# Shaping a minibinder against a bleomycin resistance protein

A surface made largely of loops poses a mixed chemical problem. Its exposed nonpolar side chains can be covered, but the backbone groups and charges among them give up water when a partner arrives and may need new interactions in return. The site on the bacterial bleomycin resistance protein considered here was of this kind, with prolines and aromatic rings lying among aspartates and arginines.

Target sequence: MGPCRRRPAASEDGPDHRGRDEGLRTNALVPELAVSDWRTSRAFYCDLVGFDVAYERPDEGFSFLTLGAAQLMIDQIGIGRTFEVKDVPLERPFGRGVNLQILVPQVAPILARLESAGVPLYLPLEEKWYRRDDHEVGNRQFVVADPDGYLLRLFEDLGERPVARP

The starting binder, 80 residues folded into three helices: MDPDDYTFEDLIPSAKELIARIDPSDEDLLIAARMLLGFIENMHGLDDIPPEQRAKNLRILRRQYKKVVEEYERRARAAQ

Co-folded model of the target and the binder:
């Protein structure tokens, strides 16, 4: 029973050919979110948003999560290093002043899972077109808060269109 | 039915229907309860939600939270 009868040629036609990619390549920037309950956050990110666990350390309440090219970490407060300010405990909503913009192939499947699970949105689904030179660039996006209040702006790129003429 | 008459609430099943559909474990119920509590607390702190929508979200979330907690407690009593 040979497991390698499937040719990997289609995966070899991918954009990165410089070396053998045998594992996770960490992005240059990976947010690490302090969370109040690791299992709850993992369920939100994996079961509702659709992240995969690249690796984790359950005894530390830590997961490294991926969704396409996006990467983030969750790390439970109170088990390891929490990066808290002395005598000022974290209170919801966490991450005040930050939102994480996450490019996804399509927002609709994610939105459908969130709505089916009764998760309220912070900002409803919108389509926004922004002037850039002689054309517009479009995003389809919505914002949801995770269980601790971290804001995720999930968006898909709609590409470009000509500026409407008067 | 006019699509503009739908709200986010119209698409949310009750907590009982959610439980029955997923067939959750006791741990899944605890996770759901903690998640709902987080969303409730977030509603008090997040500013860009219209007040009427915030009140509506809180009413739904609190009702679902209560149902999830009651089911968890019912199972705990039954296991004694």

Each step introduced a mutation into the parent, meaning the best design up to that point. All structures and mutational effects were inferred from computational predictions, and none was measured.

## The central helix and its surroundings

Step 1, Phe39Leu in helix 2, made predicted binding much weaker. In the parent, the binder's phenylalanine lay against target Phe44, Val119, Pro120, Asp146 and Pro147. With leucine, the binder could no longer be placed reliably on the target. This mostly nonpolar patch probably needed the reach and broad face of a ring, which a smaller, branched side chain could not supply.

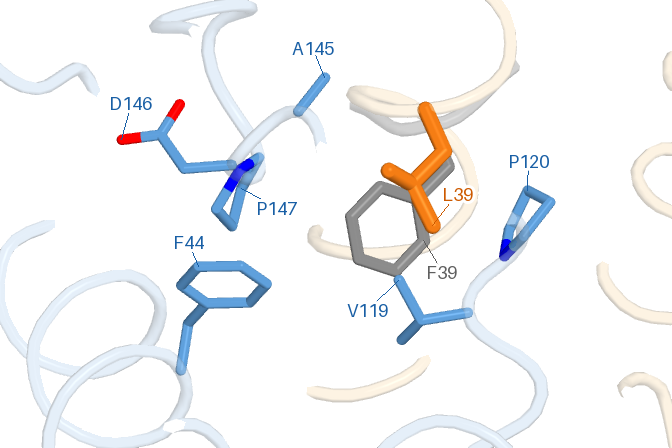
Binder mutation Phe39Leu, with the old side chain in gray, the new one in orange, and target residues including Phe44, Val119, Pro120 and Pro147 in blue. These views use one predicted model apiece and draw its polar contacts as dashes; the discussion ignores those that don't recur across predictions.

In step 2, Leu11Phe in helix 1 left predicted affinity about the same. Leucine had only grazed target Glu115, whereas phenylalanine rested against it, and binder Met43 gained contact with target Pro120. A ring beside a carboxylate presumably offered little hydrophobic benefit, and the parent was kept.

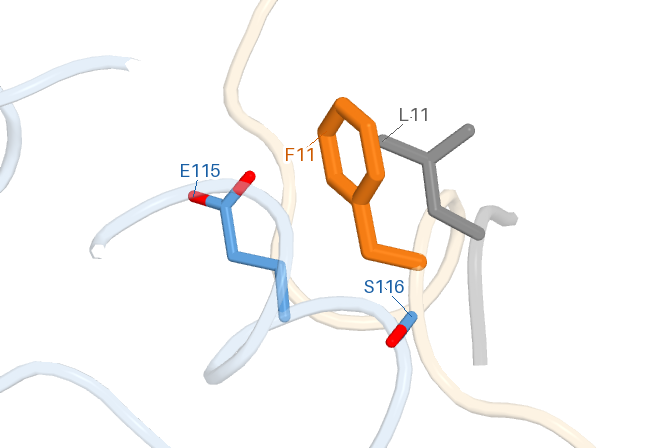
Binder mutation Leu11Phe beside target Glu115 and Ser116.

With Arg34Ile in helix 2, step 3, computed binding went up sharply. Arginine had contacted target Asp37 and Thr40, forming a salt bridge with the aspartate. Isoleucine kept both neighbors without the bridge. Meanwhile, binder Asn42 gained a hydrogen bond to the backbone of target Pro147 and packing against Gly149, and binder Met43 met target Pro120. Exposed salt bridges often barely repay the cost of desolvating and ordering a long side chain, so a compact nonpolar residue may have seated the helix better. This design became the parent.

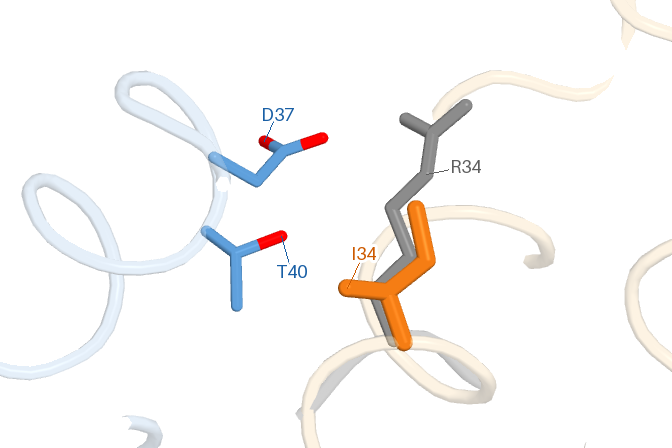
Binder mutation Arg34Ile with target Asp37 and Thr40.

Step 4 placed Leu46Phe in the loop after helix 2, and the modelled interface deteriorated greatly. Leucine had lain on target Pro93 and Tyr122, and the ring additionally reached Ala145, Gly149 and Leu151. However, binder Phe39 exchanged target Pro120 for Asp146, and binder Asn42 lost its recently gained contacts. The extra bulk appeared to displace the neighboring helix, showing that a residue can touch more of the target while the whole fits less well.

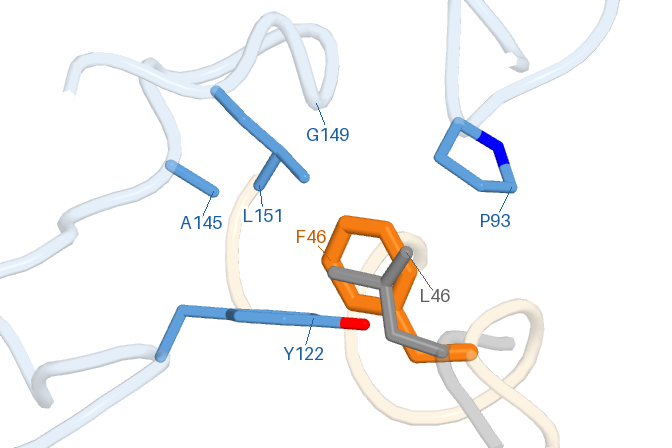
Binder mutation Leu46Phe among target Pro93, Tyr122, Ala145, Gly149 and Leu151.

## The rim and outward-facing positions

Asp10Glu in helix 1, step 5, was computed to be favorable. Neither residue had a persistent contact with the target, so the contacts did not explain the gain. Glutamate generally suits a helix better than aspartate and may have steadied the fold at the same charge. The mutation joined Arg34Ile in the new parent.

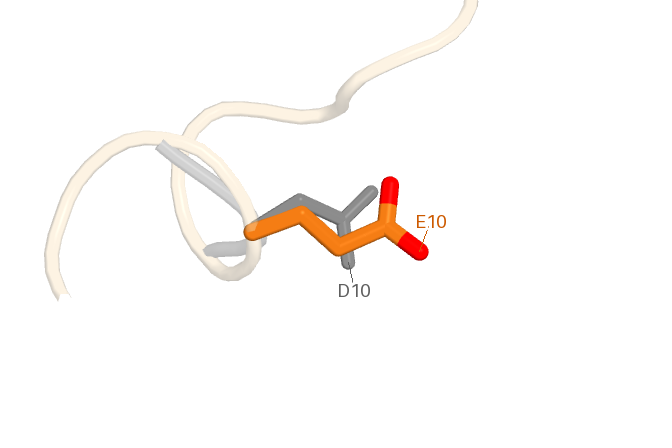
Binder mutation Asp10Glu, with no target residue near enough to be drawn.

Step 6, His44Asn in helix 2, decreased predicted affinity substantially. Here too, neither side chain consistently touched the target, and the only new interaction was a hydrogen bond from binder Asp48 to target Tyr122. The loss had no evident source at the interface, although histidine may have supported the binder's own structure.

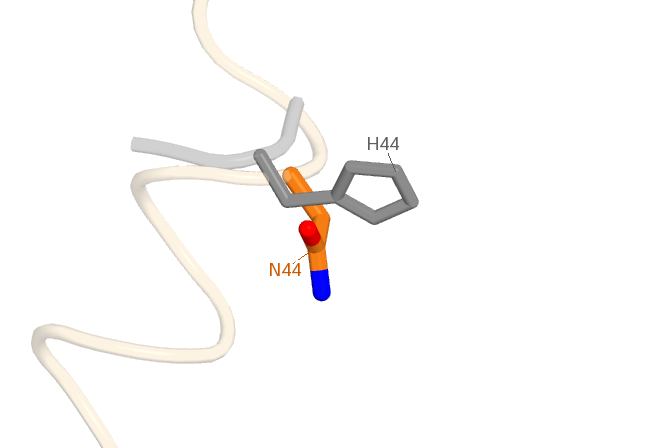
Binder mutation His44Asn, with no target residue within drawing range.

For step 7, Asp47Ser in the binder's loop made no appreciable difference to computed binding. Both residues hydrogen-bonded to target Tyr122 through their backbone, which plausibly explained why the side chain could be exchanged. The parent retained aspartate.

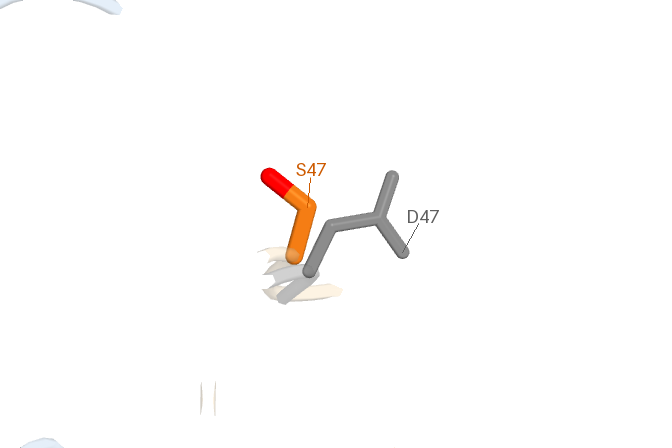
Binder mutation Asp47Ser, shown without target residues.

Lys67Arg in helix 3, step 8, was computed to be neutral and was not adopted. Lysine had no lasting target contact, and arginine only brushed target Ser116 and Gly118. The charge was conserved, and such a glancing approach probably buried little surface.

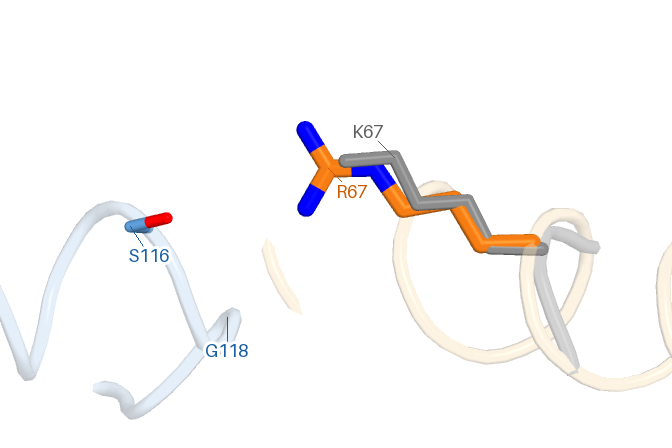
Binder mutation Lys67Arg near target Ser116 and Gly118.

After Leu37Trp in helix 2, step 9, predicted binding was far weaker. Tryptophan, like leucine, scarcely reached target Arg92. Elsewhere, binder Glu27 gained a salt bridge to target Arg39 and binder Phe39 met target Asp146, but binder Asn42 lost its bond to target Pro147 and its packing on Gly149, while binder Met43 left target Pro120. The large indole may have shifted the helix without adding useful packing of its own.

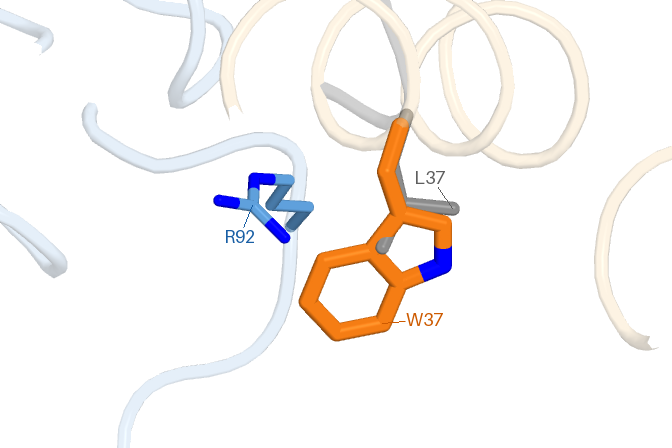
Binder mutation Leu37Trp beside target Arg92.

## Around target Pro120

In step 10, Met43Glu in helix 2 left the modelled interface about as favorable as before, and the parent stood. Methionine had rested on target Pro120, which glutamate hardly touched. Binder Asn42 again lost its bond to target Pro147 and its packing on Gly149, while binder Gln64 gained a hydrogen bond to the backbone of target Ala117. Either that bond compensated, or the Asn42 losses were not by themselves responsible for the results of steps 4 and 9.

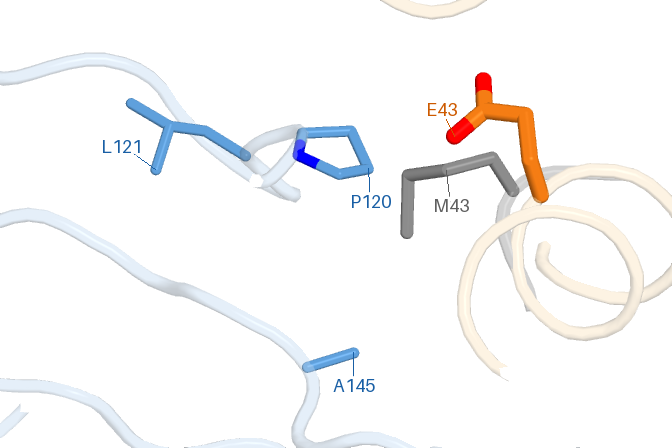
Binder mutation Met43Glu with target Pro120, Leu121 and Ala145.

Step 11, Gln64Asn in helix 3, sent computed binding steeply down. Glutamine had packed against target Gly118, whereas asparagine only skimmed Ala117, and binder Ile34 lost contact with target Asp37. Because the amide was preserved and only a methylene removed, reach seemed to be what mattered. Glycine has no side chain to offer, so a partner must extend all the way to its backbone.

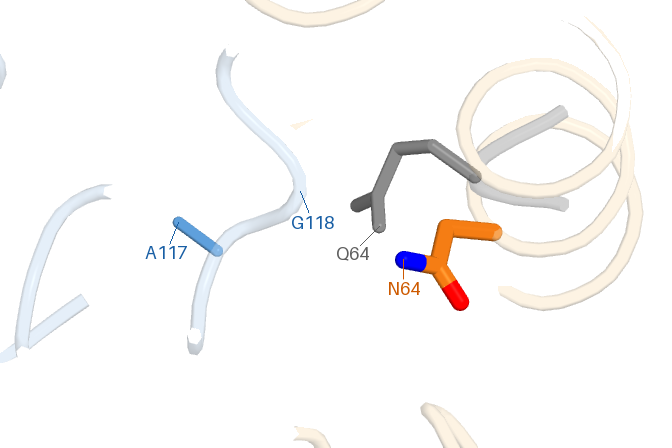
Binder mutation Gln64Asn next to target Ala117 and Gly118.

With Leu61Met in helix 3, step 12, predicted affinity held roughly steady. Both side chains lay against target Pro120, suggesting that a flexible nonpolar residue of similar volume could cover the proline ring equally well. Leucine stayed in the parent.

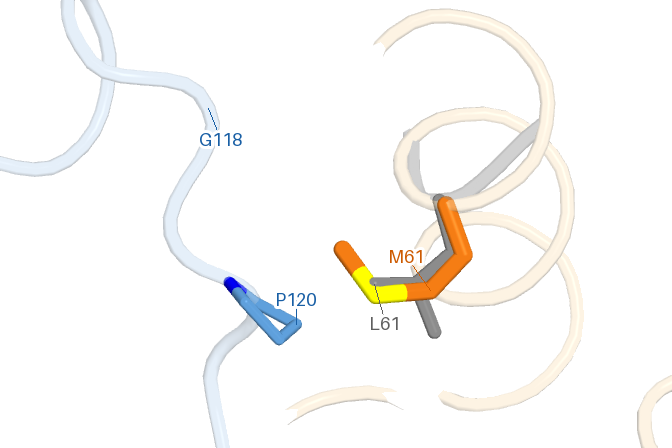
Binder mutation Leu61Met with target Gly118 and Pro120.

## The acidic residues near target Tyr122 and Arg92

Asp48Ser in the binder's loop, step 13, was computed to be strongly unfavorable. Aspartate had made only marginal contact with target Tyr122 and Leu123, yet the serine variant yielded no dependable model of the complex. Such light contacts did not account for so large an effect. The carboxylate may have helped to shape the loop, as aspartates often do.

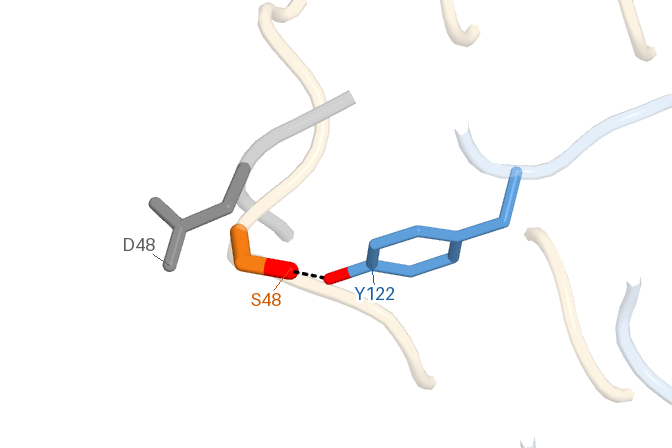
Binder mutation Asp48Ser near target Tyr122.

Step 14, Glu41Met in helix 2, produced no clear change in predicted binding and was not carried forward. Methionine preserved the packing against target Arg92 but gave up the salt bridge, while binder Gln64 gained a hydrogen bond to the backbone of target Ala117. The charge pair therefore appeared dispensable when a side chain of similar length took its place.

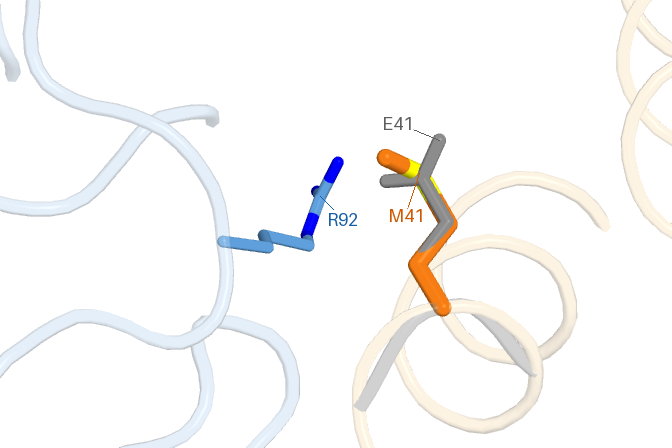
Binder mutation Glu41Met beside target Arg92.

In step 15, Asp48Trp decreased predicted affinity, though less severely than serine had. Unlike aspartate, the indole packed against target Tyr122 and Leu123. Binder Met43 also reached Tyr122, binder Gln64 bonded to target Ala117, and binder Gln53 traded its packing on target Leu121 and Pro124 for a hydrogen bond to the Leu121 backbone. Both replacements were consistent with a structural role for aspartate, whose loss the added packing may have partly offset.

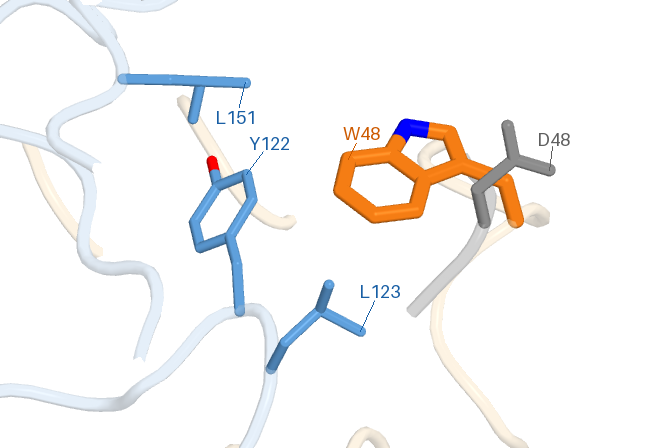
Binder mutation Asp48Trp with target Tyr122, Leu123 and Leu151.

## The backbone of target Leu121 and the helical edge

Step 16 introduced Asn57Val into helix 3, and the modelled interface deteriorated markedly. Asparagine had both contacted target Pro120 and hydrogen-bonded to the backbone of Leu121. Valine kept only the proline contact. Binder Gln53 now bonded to that backbone instead of packing on Leu121, and binder Met43 and Asp48 gained interactions with target Tyr122, but these did not make up the difference. The missing amide was a likely cause, perhaps compounded by valine's low helix propensity.

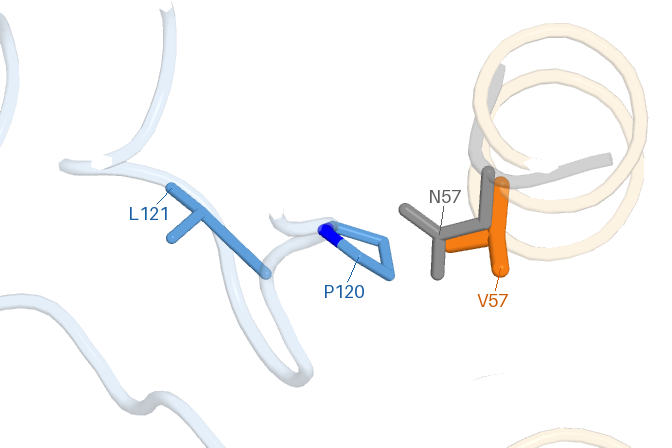
Binder mutation Asn57Val with target Pro120 and Leu121.

With Asn57Met, step 17, computed binding also went far down, and no bound arrangement could be predicted with confidence. Methionine suits helices well but, like valine, cannot reproduce the hydrogen bond to target Leu121. Together, the variants pointed to a need for a compact polar group more than to helix stability.

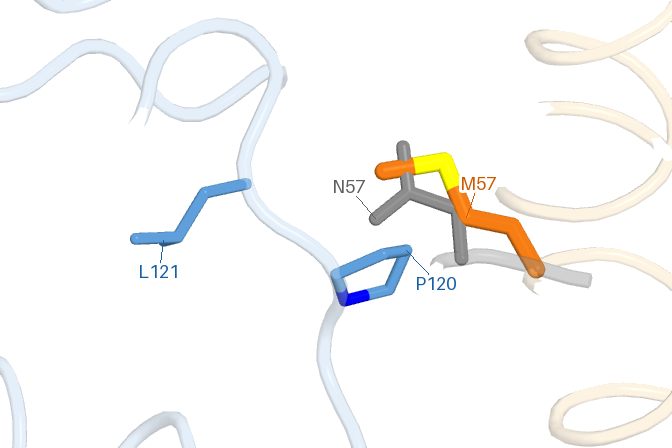
Binder mutation Asn57Met beside target Pro120 and Leu121.

Ile31Val in helix 2, step 18, left predicted affinity essentially unchanged. Valine still lay against target Arg39, and binder Gln64 gained the hydrogen bond to the backbone of target Ala117. Isoleucine's additional carbon apparently contributed little, and the parent was retained.

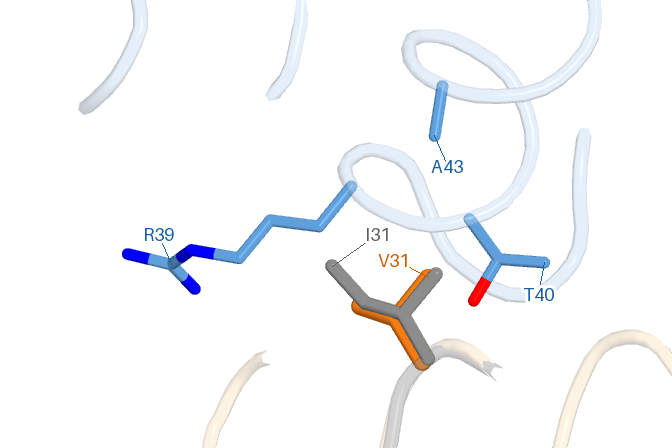
Binder mutation Ile31Val with target Arg39, Thr40 and Ala43.

## The whole interface

The best design carried Arg34Ile and Asp10Glu, and its predicted binding was much stronger than that of the starting design, with a confidently modelled interface.

Final sequence: MDPDDYTFEELIPSAKELIARIDPSDEDLLIAAIMLLGFIENMHGLDDIPPEQRAKNLRILRRQYKKVVEEYERRARAAQ

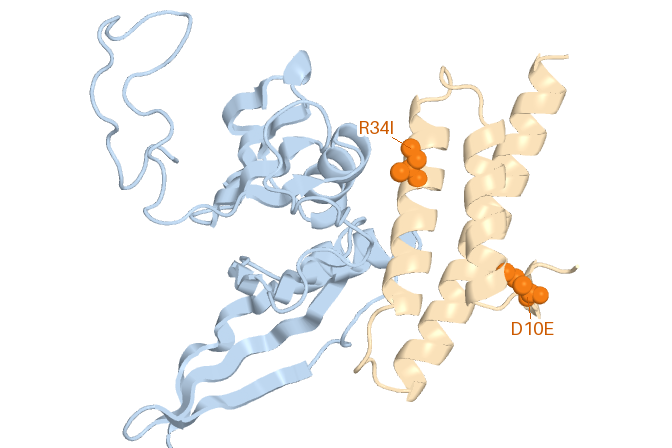
The final complex, with the target in pale blue, the binder in pale orange, and the side chains from Asp10Glu and Arg34Ile as orange spheres.

The predictions favored a nonpolar face on binder helix 2, with aromatic Phe39 against target Phe44, Val119, Pro120 and Pro147, and compact Ile34 over target Asp37 and Thr40. In the adjoining loop, they favored a leucine-sized residue at position 46, against target Pro93 and Tyr122. Binder Met35 added packing and Asn42 bonded to the target backbone, although neither was varied. On helix 3, the preference was for amides of particular lengths: Asn57 to bond with the backbone of target Leu121, and Gln64 to reach target Gly118. Binder Glu10, His44 and Asp48 were also preferred despite little or no target contact, while positions 11, 31, 41, 43, 47, 61 and 67 tolerated the replacements tried.

The predictions argued against shrinking binder residues 39 or 64, putting bulky rings at 37 or 46, making 57 nonpolar, or replacing His44 or Asp48. Overall, they favored well-fitted nonpolar packing and polar partners for the target's exposed backbone over salt bridges or sheer added bulk.